Engineer: The target is a META domain-containing protein from Rhodobacterales: MPMRALIALLLISGCMRDETVSAYGAADVTWRLQELNGTAVSAPMTLEFLEGGALRGDAPCNQFNGLNTAPYPWFEVTQLILTERACPNLGAEVEFLSALQSMQQSEIAGATLILRHEDGREMVFSAGD

The starting antibody Fv is: VH: EVQLVESGGGLVQPGGSLRLSCAASGFTFSDYSMHWVRKAPGKGLEWVARINTDDGATRYADSVKGRFTISADTSKNTAYLQMNSLRAEDTAVYYCSRPLVPISTLLAYWGQGTLVTVSS VL: DIQMTQSPSSLSASVGDRVTITCRASQDIYNSLAWYQEKPGKAPKLLIYSASTLQSGVPSRFSGSRSGTDFTLTISSLQPEDFATYYCQQFFTQTGTFGQGTKVEIK

Backbone model:
């Protein structure tokens, strides 16, 4: 195999495209949760999409980091890492994180991000900043 | 499907030692803390220990501090409870459990338990 | 540490009865309370979390409520499969404290 062909193969494999929701309008936005399963939320909760499928956000008591590498319109949060603070809103935090971990699909519609479960549960975020 | 299988229980003399194992499957092991809870005869559930599998941070109930050590091997998807200086009051069914969310004491998934009997 | 006090310690009821079990926390835990069902020879099962949210797959006859530090589990119409021991648990702290349990026996 000639060295030129080997170099060309390495260059092709290095040109991977981002297929996640971040490539379809979710990147560079702080998404603020508005509704959880049709019920308006009272505590601020946020989600941001970063490079390499990374995500981060604020739950009511804790900050979190994680991954979504599923291609759009699919969605799957893995590798969540949280701080370990207790605060009055910990019950709401468990609801938020449990929902986020269960969501299987994403939809971007302008300034709205919707995450969905196959049974009809959903999280509706709006763009901030 | 999340599955947790405990093993290593048995009969042991006071002052003795046992090591319990909890084999986990059906989820990404390093995403969740792992917990041990026990149920002594005629008593209720008592949380014993947890380990955060990502960084190894541990917590223990006061009743077992200094005697029990929780650990995890992410390459084997297994959590362990090393029990030393065992006492009669440590007699219980020991459950391993995984929380609903990564780091919490809200325990959603449980094994069937393994019996530890501490008796002379 | 947070103490969880359940009452009653046991009760007897008939199929179709409304059953109420209470749990009191020794300090404010807000909504950070869960209810579990334990049947003989089986592992505990999570029923309700965050005081009132049903876990997936749990029948709607189970419900939970909170008034300050007092929490209530209600079974609206007791079924034969509901014979079990029920525990509350606070998950506000990293040590998670259980109540002592309530045994529900069917007459």
């Amino acid at each position: 195999m000639p060295m030129r062909a080997l170099i060309a193969l390495l260059l092709i494999s290095g040109c991977m495209r981002d297929e996640t929701v971040s490539a379809y309008g979710a990147a560079d936005v702080t998404w603020r949760l508005q509704e959880l399963n049709g019920t308006a939320v009272s505590a601020p909760m946020t989600l941001e999409f970063l490079e390499g499928g990374a995500l981060r956000g604020d739950a009511p008591c804790n900050q979190f980091n994680g991954l979504n590498t599923a291609p759009y319109p699919w969605f799957e949060v893995t590798q969540l890492i949280l701080t370990e603070r207790a605060c009055p809103n910990l019950g709401a935090e468990v609801e938020f994180l449990s929902a986020l971990q269960s969501m299987q699909q994403s939809e971007i519609a302008g300034a709205t991000l919707i995450l969905r479960h196959e049974d009809g549960r959903e999280m509706v975020f709006s763009a901030g900043d | 499907e999340v599955q947790l299988v405990e093993s290593g229980g048995g009969l042991v003399q006071p002052g003795g030692s046992l090591r319990l194992s909890c084999a986990a499957s059906g989820f990404t092991f390093s995403d969740y803390s792992m917990h041990w809870v026990r149920k002594a005869p005629g008593k209720g559930l008592e949380w014993v220990a947890r380990i955060n599998t990502d960084d190894g941070a541990t917590r223990y109930a006061d009743s077992v501090k200094g005697r029990f050590t929780i650990s995890a091997d992410t390459s084997k998807n297994t959590a362990y409870l090393q029990m030393n200086s065992l006492r009669a009051e440590d007699t219980a069914v020991y459950y391993c459990s995984r929380p609903l969310v990564p780091i919490s004491t809200l325990l959603a998934y449980w094994g069937q338990g393994t019996l530890v009997t501490v008796s002379s | 540490d947070i103490q969880m006090t359940q009452s009653p310690s046991s009760l007897s009821a008939s199929v179709g009865d409304r059953v109420t079990i209470t749990c009191r926390a020794s300090q404010d835990i807000y909504n950070s309370l869960a209810w579990y069902q334990e049947k003989p020879g089986k592992a505990p099962k999570l029923l309700i979390y965050s005081a009132s949210t049903l876990q997936s797959g749990v029948p709607s006859r189970f419900s939970g409520s909170r008034s300050g530090t007092d929490f209530t589990l209600t079974i609206s119409s007791l079924q034969p499969e509901d014979f079990a021991t029920y525990y509350c648990q606070q998950f506000f702290t990293q040590t998670g404290t259980f109540g002592q349990g309530t045994k529900v026996e069917i007459k």

Analyst: Every structure and outcome here reflects a prediction of the interface, not a laboratory measurement.

Engineer: Numbering each chain sequentially, what happens to binding with heavy proline 102 to serine, light tyrosine 30 to phenylalanine and light serine 32 to methionine?

Analyst: It likely drops sharply. Heavy Pro102 sat against target Leu80, Leu82 and Gln101, light Tyr30 against target Pro88, and light Ser32 grazed target Leu90 and Gly91. The variant cannot be placed reliably, so its contacts are unknown. Losing proline may loosen the loop.

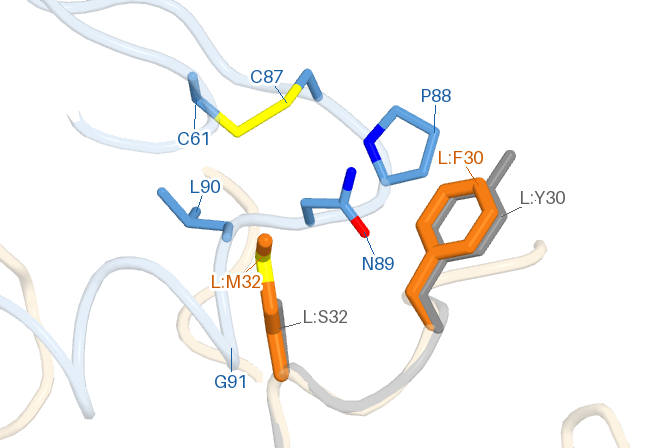
Light tyrosine 30 to phenylalanine and serine 32 to methionine are overlaid near target Pro88 and Leu90, with old side chains gray, new ones orange and target residues blue. The close-ups each come from a single predicted structure, whose polar contacts are dashed; the text goes by what most predictions agree on, which may be fewer bonds.

Engineer: Assess whether light tyrosine 30 to leucine with light glutamine 94 to arginine damages binding.

Analyst: It does; predicted binding suffers badly. Light Tyr30 met target Pro88, and light Gln94 hydrogen-bonded to target Glu84. Arginine could in principle pair with that glutamate, but no dependable arrangement emerges.

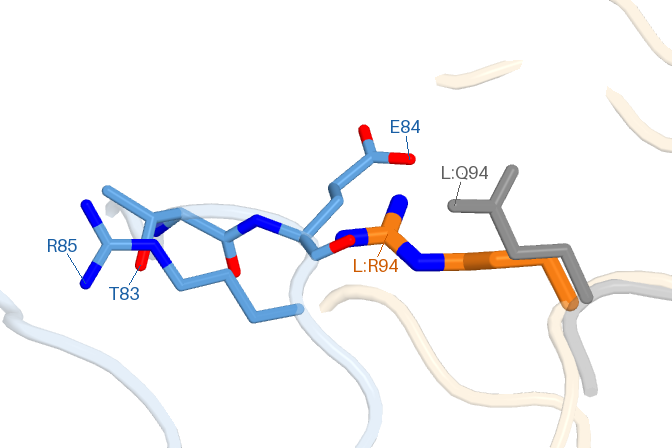
Light glutamine 94 to arginine is overlaid near target Glu84 and Arg85.

Engineer: Should heavy isoleucine 103 to phenylalanine, light serine 32 to alanine and light glutamine 94 to glycine enhance or reduce affinity?

Analyst: They are expected to reduce it greatly. Heavy Ile103 and light Gln94 both touched target Glu84. Disturbing both may matter, though the variant's placement is too uncertain to tell.

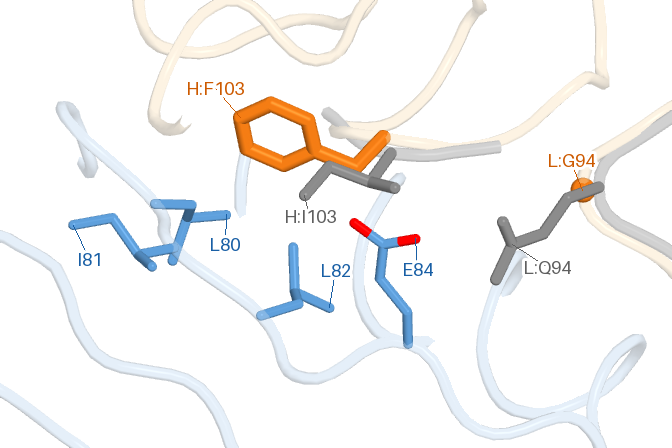
Heavy isoleucine 103 to phenylalanine and light glutamine 94 to glycine are overlaid near target Leu82 and Glu84.

Engineer: What happens with light serine 32 to glycine, phenylalanine 91 to leucine and phenylalanine 92 to serine?

Analyst: Binding likely falls steeply. Light Phe91 covered target Gly91 and Val94, and light Phe92 covered target Ala86 and Cys87. Smaller side chains may bury less surface, but there is no trustworthy structure to check.

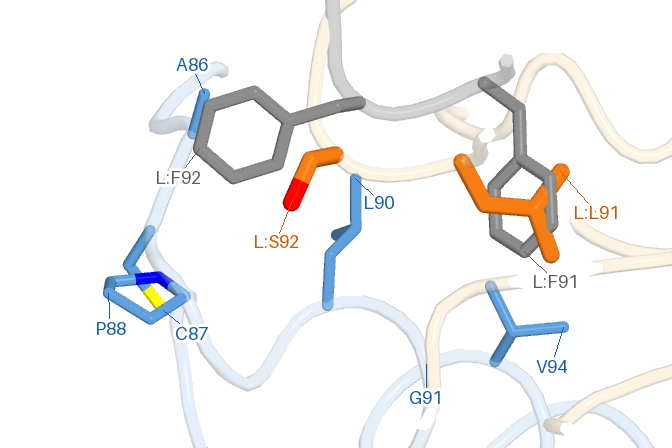
Light phenylalanine 91 to leucine and phenylalanine 92 to serine appear near target Ala86, Cys87 and Val94.

Engineer: Do heavy leucine 100 to tyrosine, proline 102 to isoleucine and isoleucine 103 to phenylalanine damage binding?

Analyst: They do; modelled binding suffers severely. The original residues fitted against target Ser98, Gln101, Leu80, Leu82 and Glu84. Three larger side chains might crowd this loop, although their contacts remain unresolved.

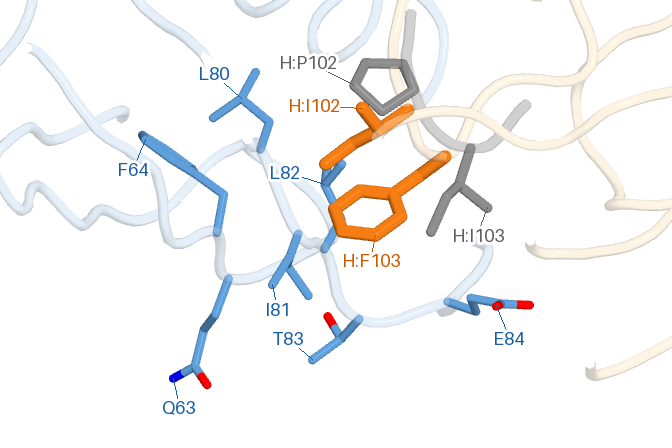
Heavy proline 102 to isoleucine and isoleucine 103 to phenylalanine are overlaid near target Leu80, Leu82 and Glu84.

Engineer: Is heavy isoleucine 103 to asparagine with light tyrosine 30 to leucine affinity-enhancing or affinity-reducing?

Analyst: It is expected to be strongly reducing, so the starting design remains the baseline. The replaced residues lay against target Glu84 and Pro88, respectively. Without a credible bound structure, the cause stays open.

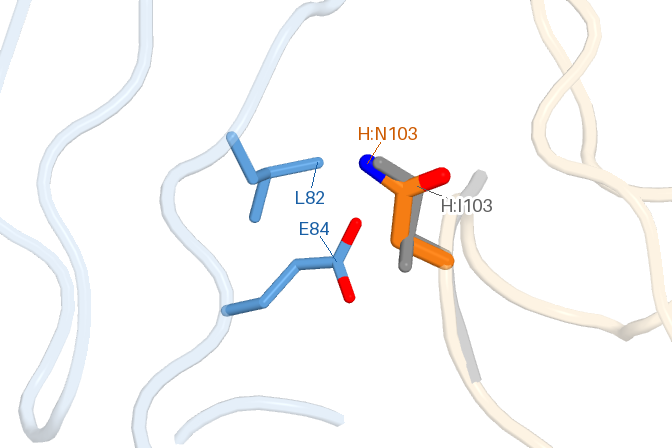
Heavy isoleucine 103 to asparagine is overlaid near target Leu82 and Glu84.

Engineer: What happens with heavy isoleucine 103 to glycine and serine 104 to tyrosine?

Analyst: Binding likely goes up, and both substitutions enter the baseline. Heavy Ser104 had no lasting contact, whereas tyrosine reaches target Leu82, Leu90, Glu93 and Val94 and hydrogen-bonds to Glu93. A ring tipped with a hydroxyl suits a hydrophobic patch beside an acid.

Heavy Gly103 gives up the contact with target Glu84 but may make room for the ring; this round cannot separate their effects. Heavy Arg50 also loses its salt bridge to Glu84, while heavy Val101 and Pro102 lose packing against target Val94 and Leu82, respectively.

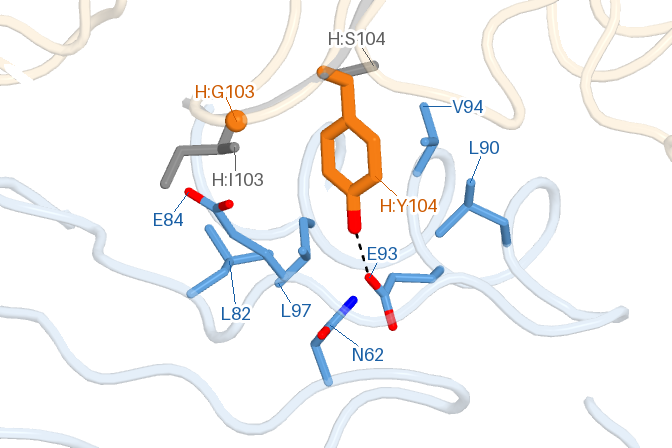
Heavy isoleucine 103 to glycine and serine 104 to tyrosine appear near target Leu82, Leu90, Glu93 and Val94.

Engineer: Assess whether heavy tyrosine 104 to serine, light serine 32 to alanine and light glutamine 94 to asparagine damage binding.

Analyst: They do; predicted binding suffers greatly, and the antibody shifts. Heavy Ser104 keeps none of the tyrosine's contacts. The shorter light Asn94 only brushes target Glu84, losing the hydrogen bond, and light Ala32 remains marginal beside target Leu90. Removing the ring plausibly contributes, but it is not isolated.

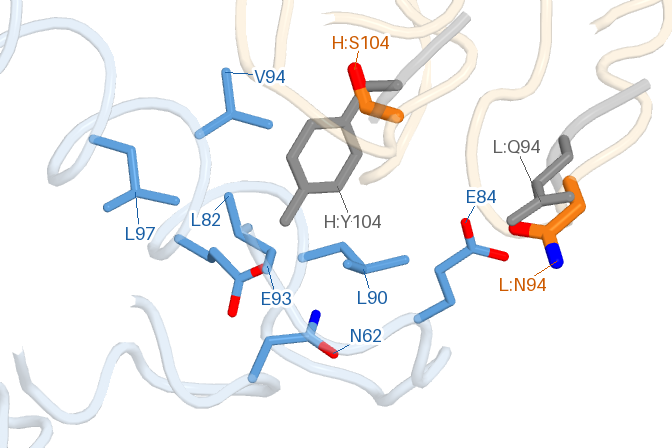
Heavy tyrosine 104 to serine and light glutamine 94 to asparagine appear near target Glu84, Leu90 and Glu93.

Engineer: Should heavy valine 101 to phenylalanine and proline 102 to leucine enhance or reduce affinity?

Analyst: A large reduction is expected. Heavy Val101 nestled against target Leu97 and Ser98, and heavy Pro102 against target Leu80. No clear binding mode emerges; perhaps these spots need compact side chains.

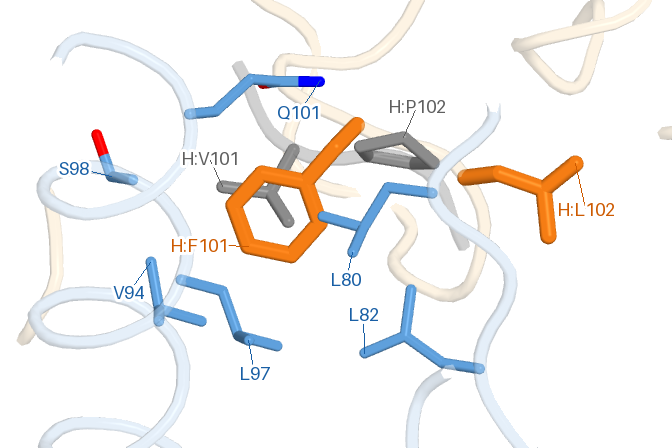
Heavy valine 101 to phenylalanine and proline 102 to leucine appear near target Leu80, Leu97 and Ser98.

Engineer: What happens with heavy tyrosine 32 to arginine, tyrosine 104 to lysine and leucine 106 to isoleucine?

Analyst: Binding likely goes far down. Heavy Tyr32 hydrogen-bonded to target Gln101, and heavy Leu106 skimmed target Val94. Lysine might complement target Glu93 yet cover the hydrophobic patch less well than heavy Tyr104. That is inference, since the new contacts are uncertain.

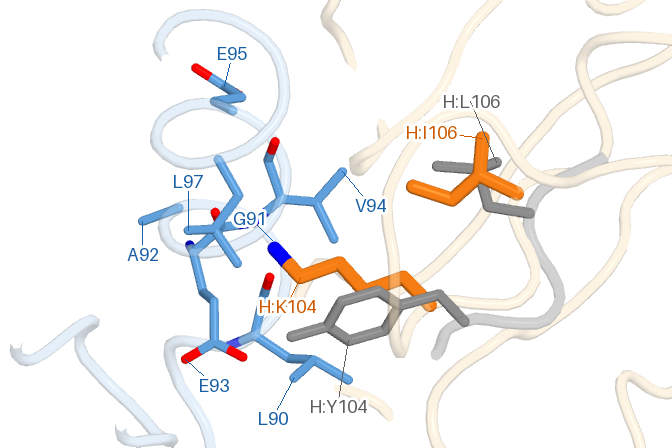
Heavy tyrosine 104 to lysine and leucine 106 to isoleucine are overlaid near target Leu90, Glu93 and Val94.

Engineer: Do heavy asparagine 52 to arginine, heavy aspartate 54 to phenylalanine and light phenylalanine 91 to leucine damage binding?

Analyst: They don't; predicted binding improves greatly, and all three join the baseline. Heavy Asn52 and Asp54 only grazed target Glu84 and Ile81, respectively. Now heavy Arg52 and Phe54 both press against Ile81, with the ring also meeting target Gln79. A ring and arginine's long stem probably suit isoleucine better than short polar groups do. Light residue 91 switches from target Val94 to Leu90.

Elsewhere, heavy Val101 regains target Val94 and heavy Pro102 regains target Gln101. Against that, heavy Leu100 loses target Ser98, heavy Tyr104 loses target Leu82 and Val94, and heavy Asp31 approaches the similarly charged target Glu76. No single substitution can take the credit.

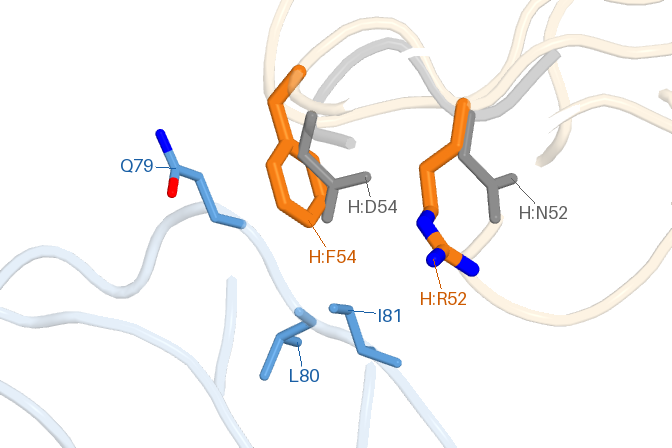
Heavy asparagine 52 to arginine and aspartate 54 to phenylalanine are overlaid near target Gln79 and Ile81.

Engineer: Is heavy arginine 52 to tyrosine with light phenylalanine 92 to arginine affinity-enhancing or affinity-reducing?

Analyst: It is expected to be sharply reducing. Heavy Arg52 lay along target Ile81, and light Phe92 against target Ala86. A charge may fit poorly beside that alanine, though the variant has no reliable placement.

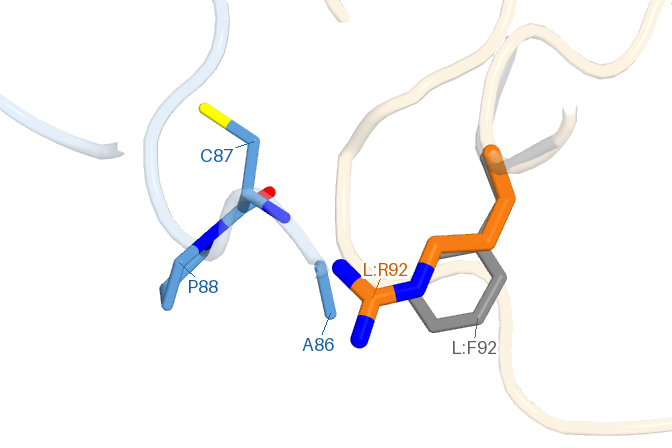
Light phenylalanine 92 to arginine is overlaid near target Ala86, Cys87 and Pro88.

Engineer: What happens with light tyrosine 30 to phenylalanine and asparagine 31 to threonine?

Analyst: Binding likely drops steeply. Light Tyr30 rested on target Pro88, while light Asn31 touched target Asn89 and hydrogen-bonded to target Leu90's backbone. Threonine may miss that bond, but with the new geometry unresolved, contacts don't fully explain so large a loss.

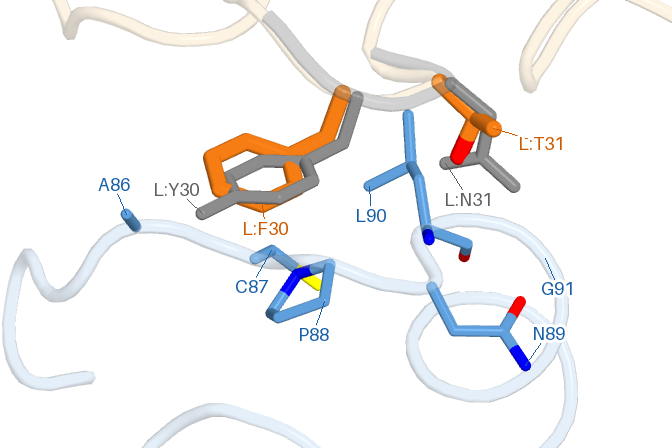
Light tyrosine 30 to phenylalanine and asparagine 31 to threonine are overlaid near target Pro88, Asn89 and Leu90.

Engineer: Assess whether light tyrosine 30 to phenylalanine with leucine 91 to arginine damages binding.

Analyst: It does; computed binding suffers badly. The old residues met target Pro88 and Leu90, and no convincing complex emerges with the new ones. Charge beside that leucine could be costly, as could losing the tyrosine's hydroxyl.

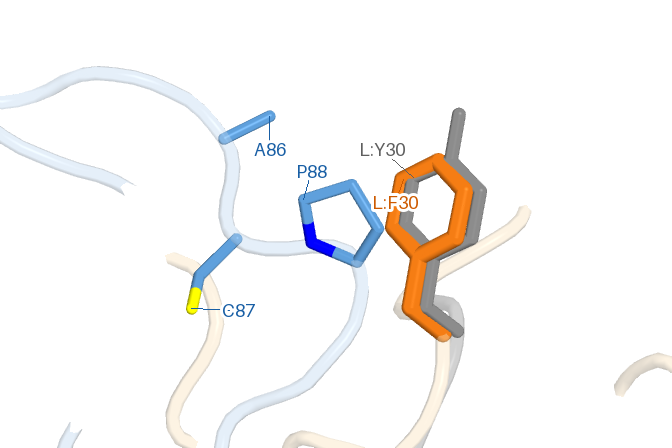
Light tyrosine 30 to phenylalanine is overlaid near target Ala86, Cys87 and Pro88.

Engineer: Which design is best overall?

Analyst: The baseline carrying heavy Arg52, Phe54, Gly103 and Tyr104 with light Leu91 is predicted to bind far better than the start, through a confidently modelled interface. Its sequence is: VH: EVQLVESGGGLVQPGGSLRLSCAASGFTFSDYSMHWVRKAPGKGLEWVARIRTFDGATRYADSVKGRFTISADTSKNTAYLQMNSLRAEDTAVYYCSRPLVPGYTLLAYWGQGTLVTVSS VL: DIQMTQSPSSLSASVGDRVTITCRASQDIYNSLAWYQEKPGKAPKLLIYSASTLQSGVPSRFSGSRSGTDFTLTISSLQPEDFATYYCQQLFTQTGTFGQGTKVEIK

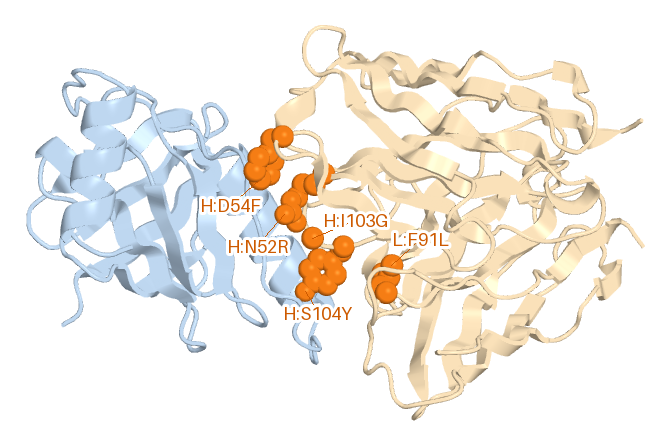
The whole complex shows the target in pale blue and the antibody in pale orange, with side chains that differ from the start as orange spheres.

Engineer: What does this target want from a binder?

Analyst: The predictions favor hydrophobic coverage with well-placed hydrogen bonds. On the heavy chain, that means a long side chain at 52 and an aromatic at 54 over target Ile81. It also means compact Val101 against the target helix at Val94, Leu97 and Ser98, and Pro102 against target Leu80 and Gln101. Heavy Tyr104, following a glycine, covers target Leu90 and hydrogen-bonds to target Asn62 and Glu93.

On the light chain, they favor Tyr30 on target Pro88, Leu91 on target Leu90 and Phe92 on target Ala86. Small polar residues at light 31, 32 and 50 bond to the target's backbone. Target Glu84 takes a salt bridge from heavy Arg59 and contact from light Gln94.

The predictions disfavor combinations that enlarge heavy Val101, replace heavy Pro102 or Tyr104, replace light Tyr30, or put arginine at light 91, 92 or 94. Every round changes several residues, so these cautions rest on combinations rather than on any substitution alone.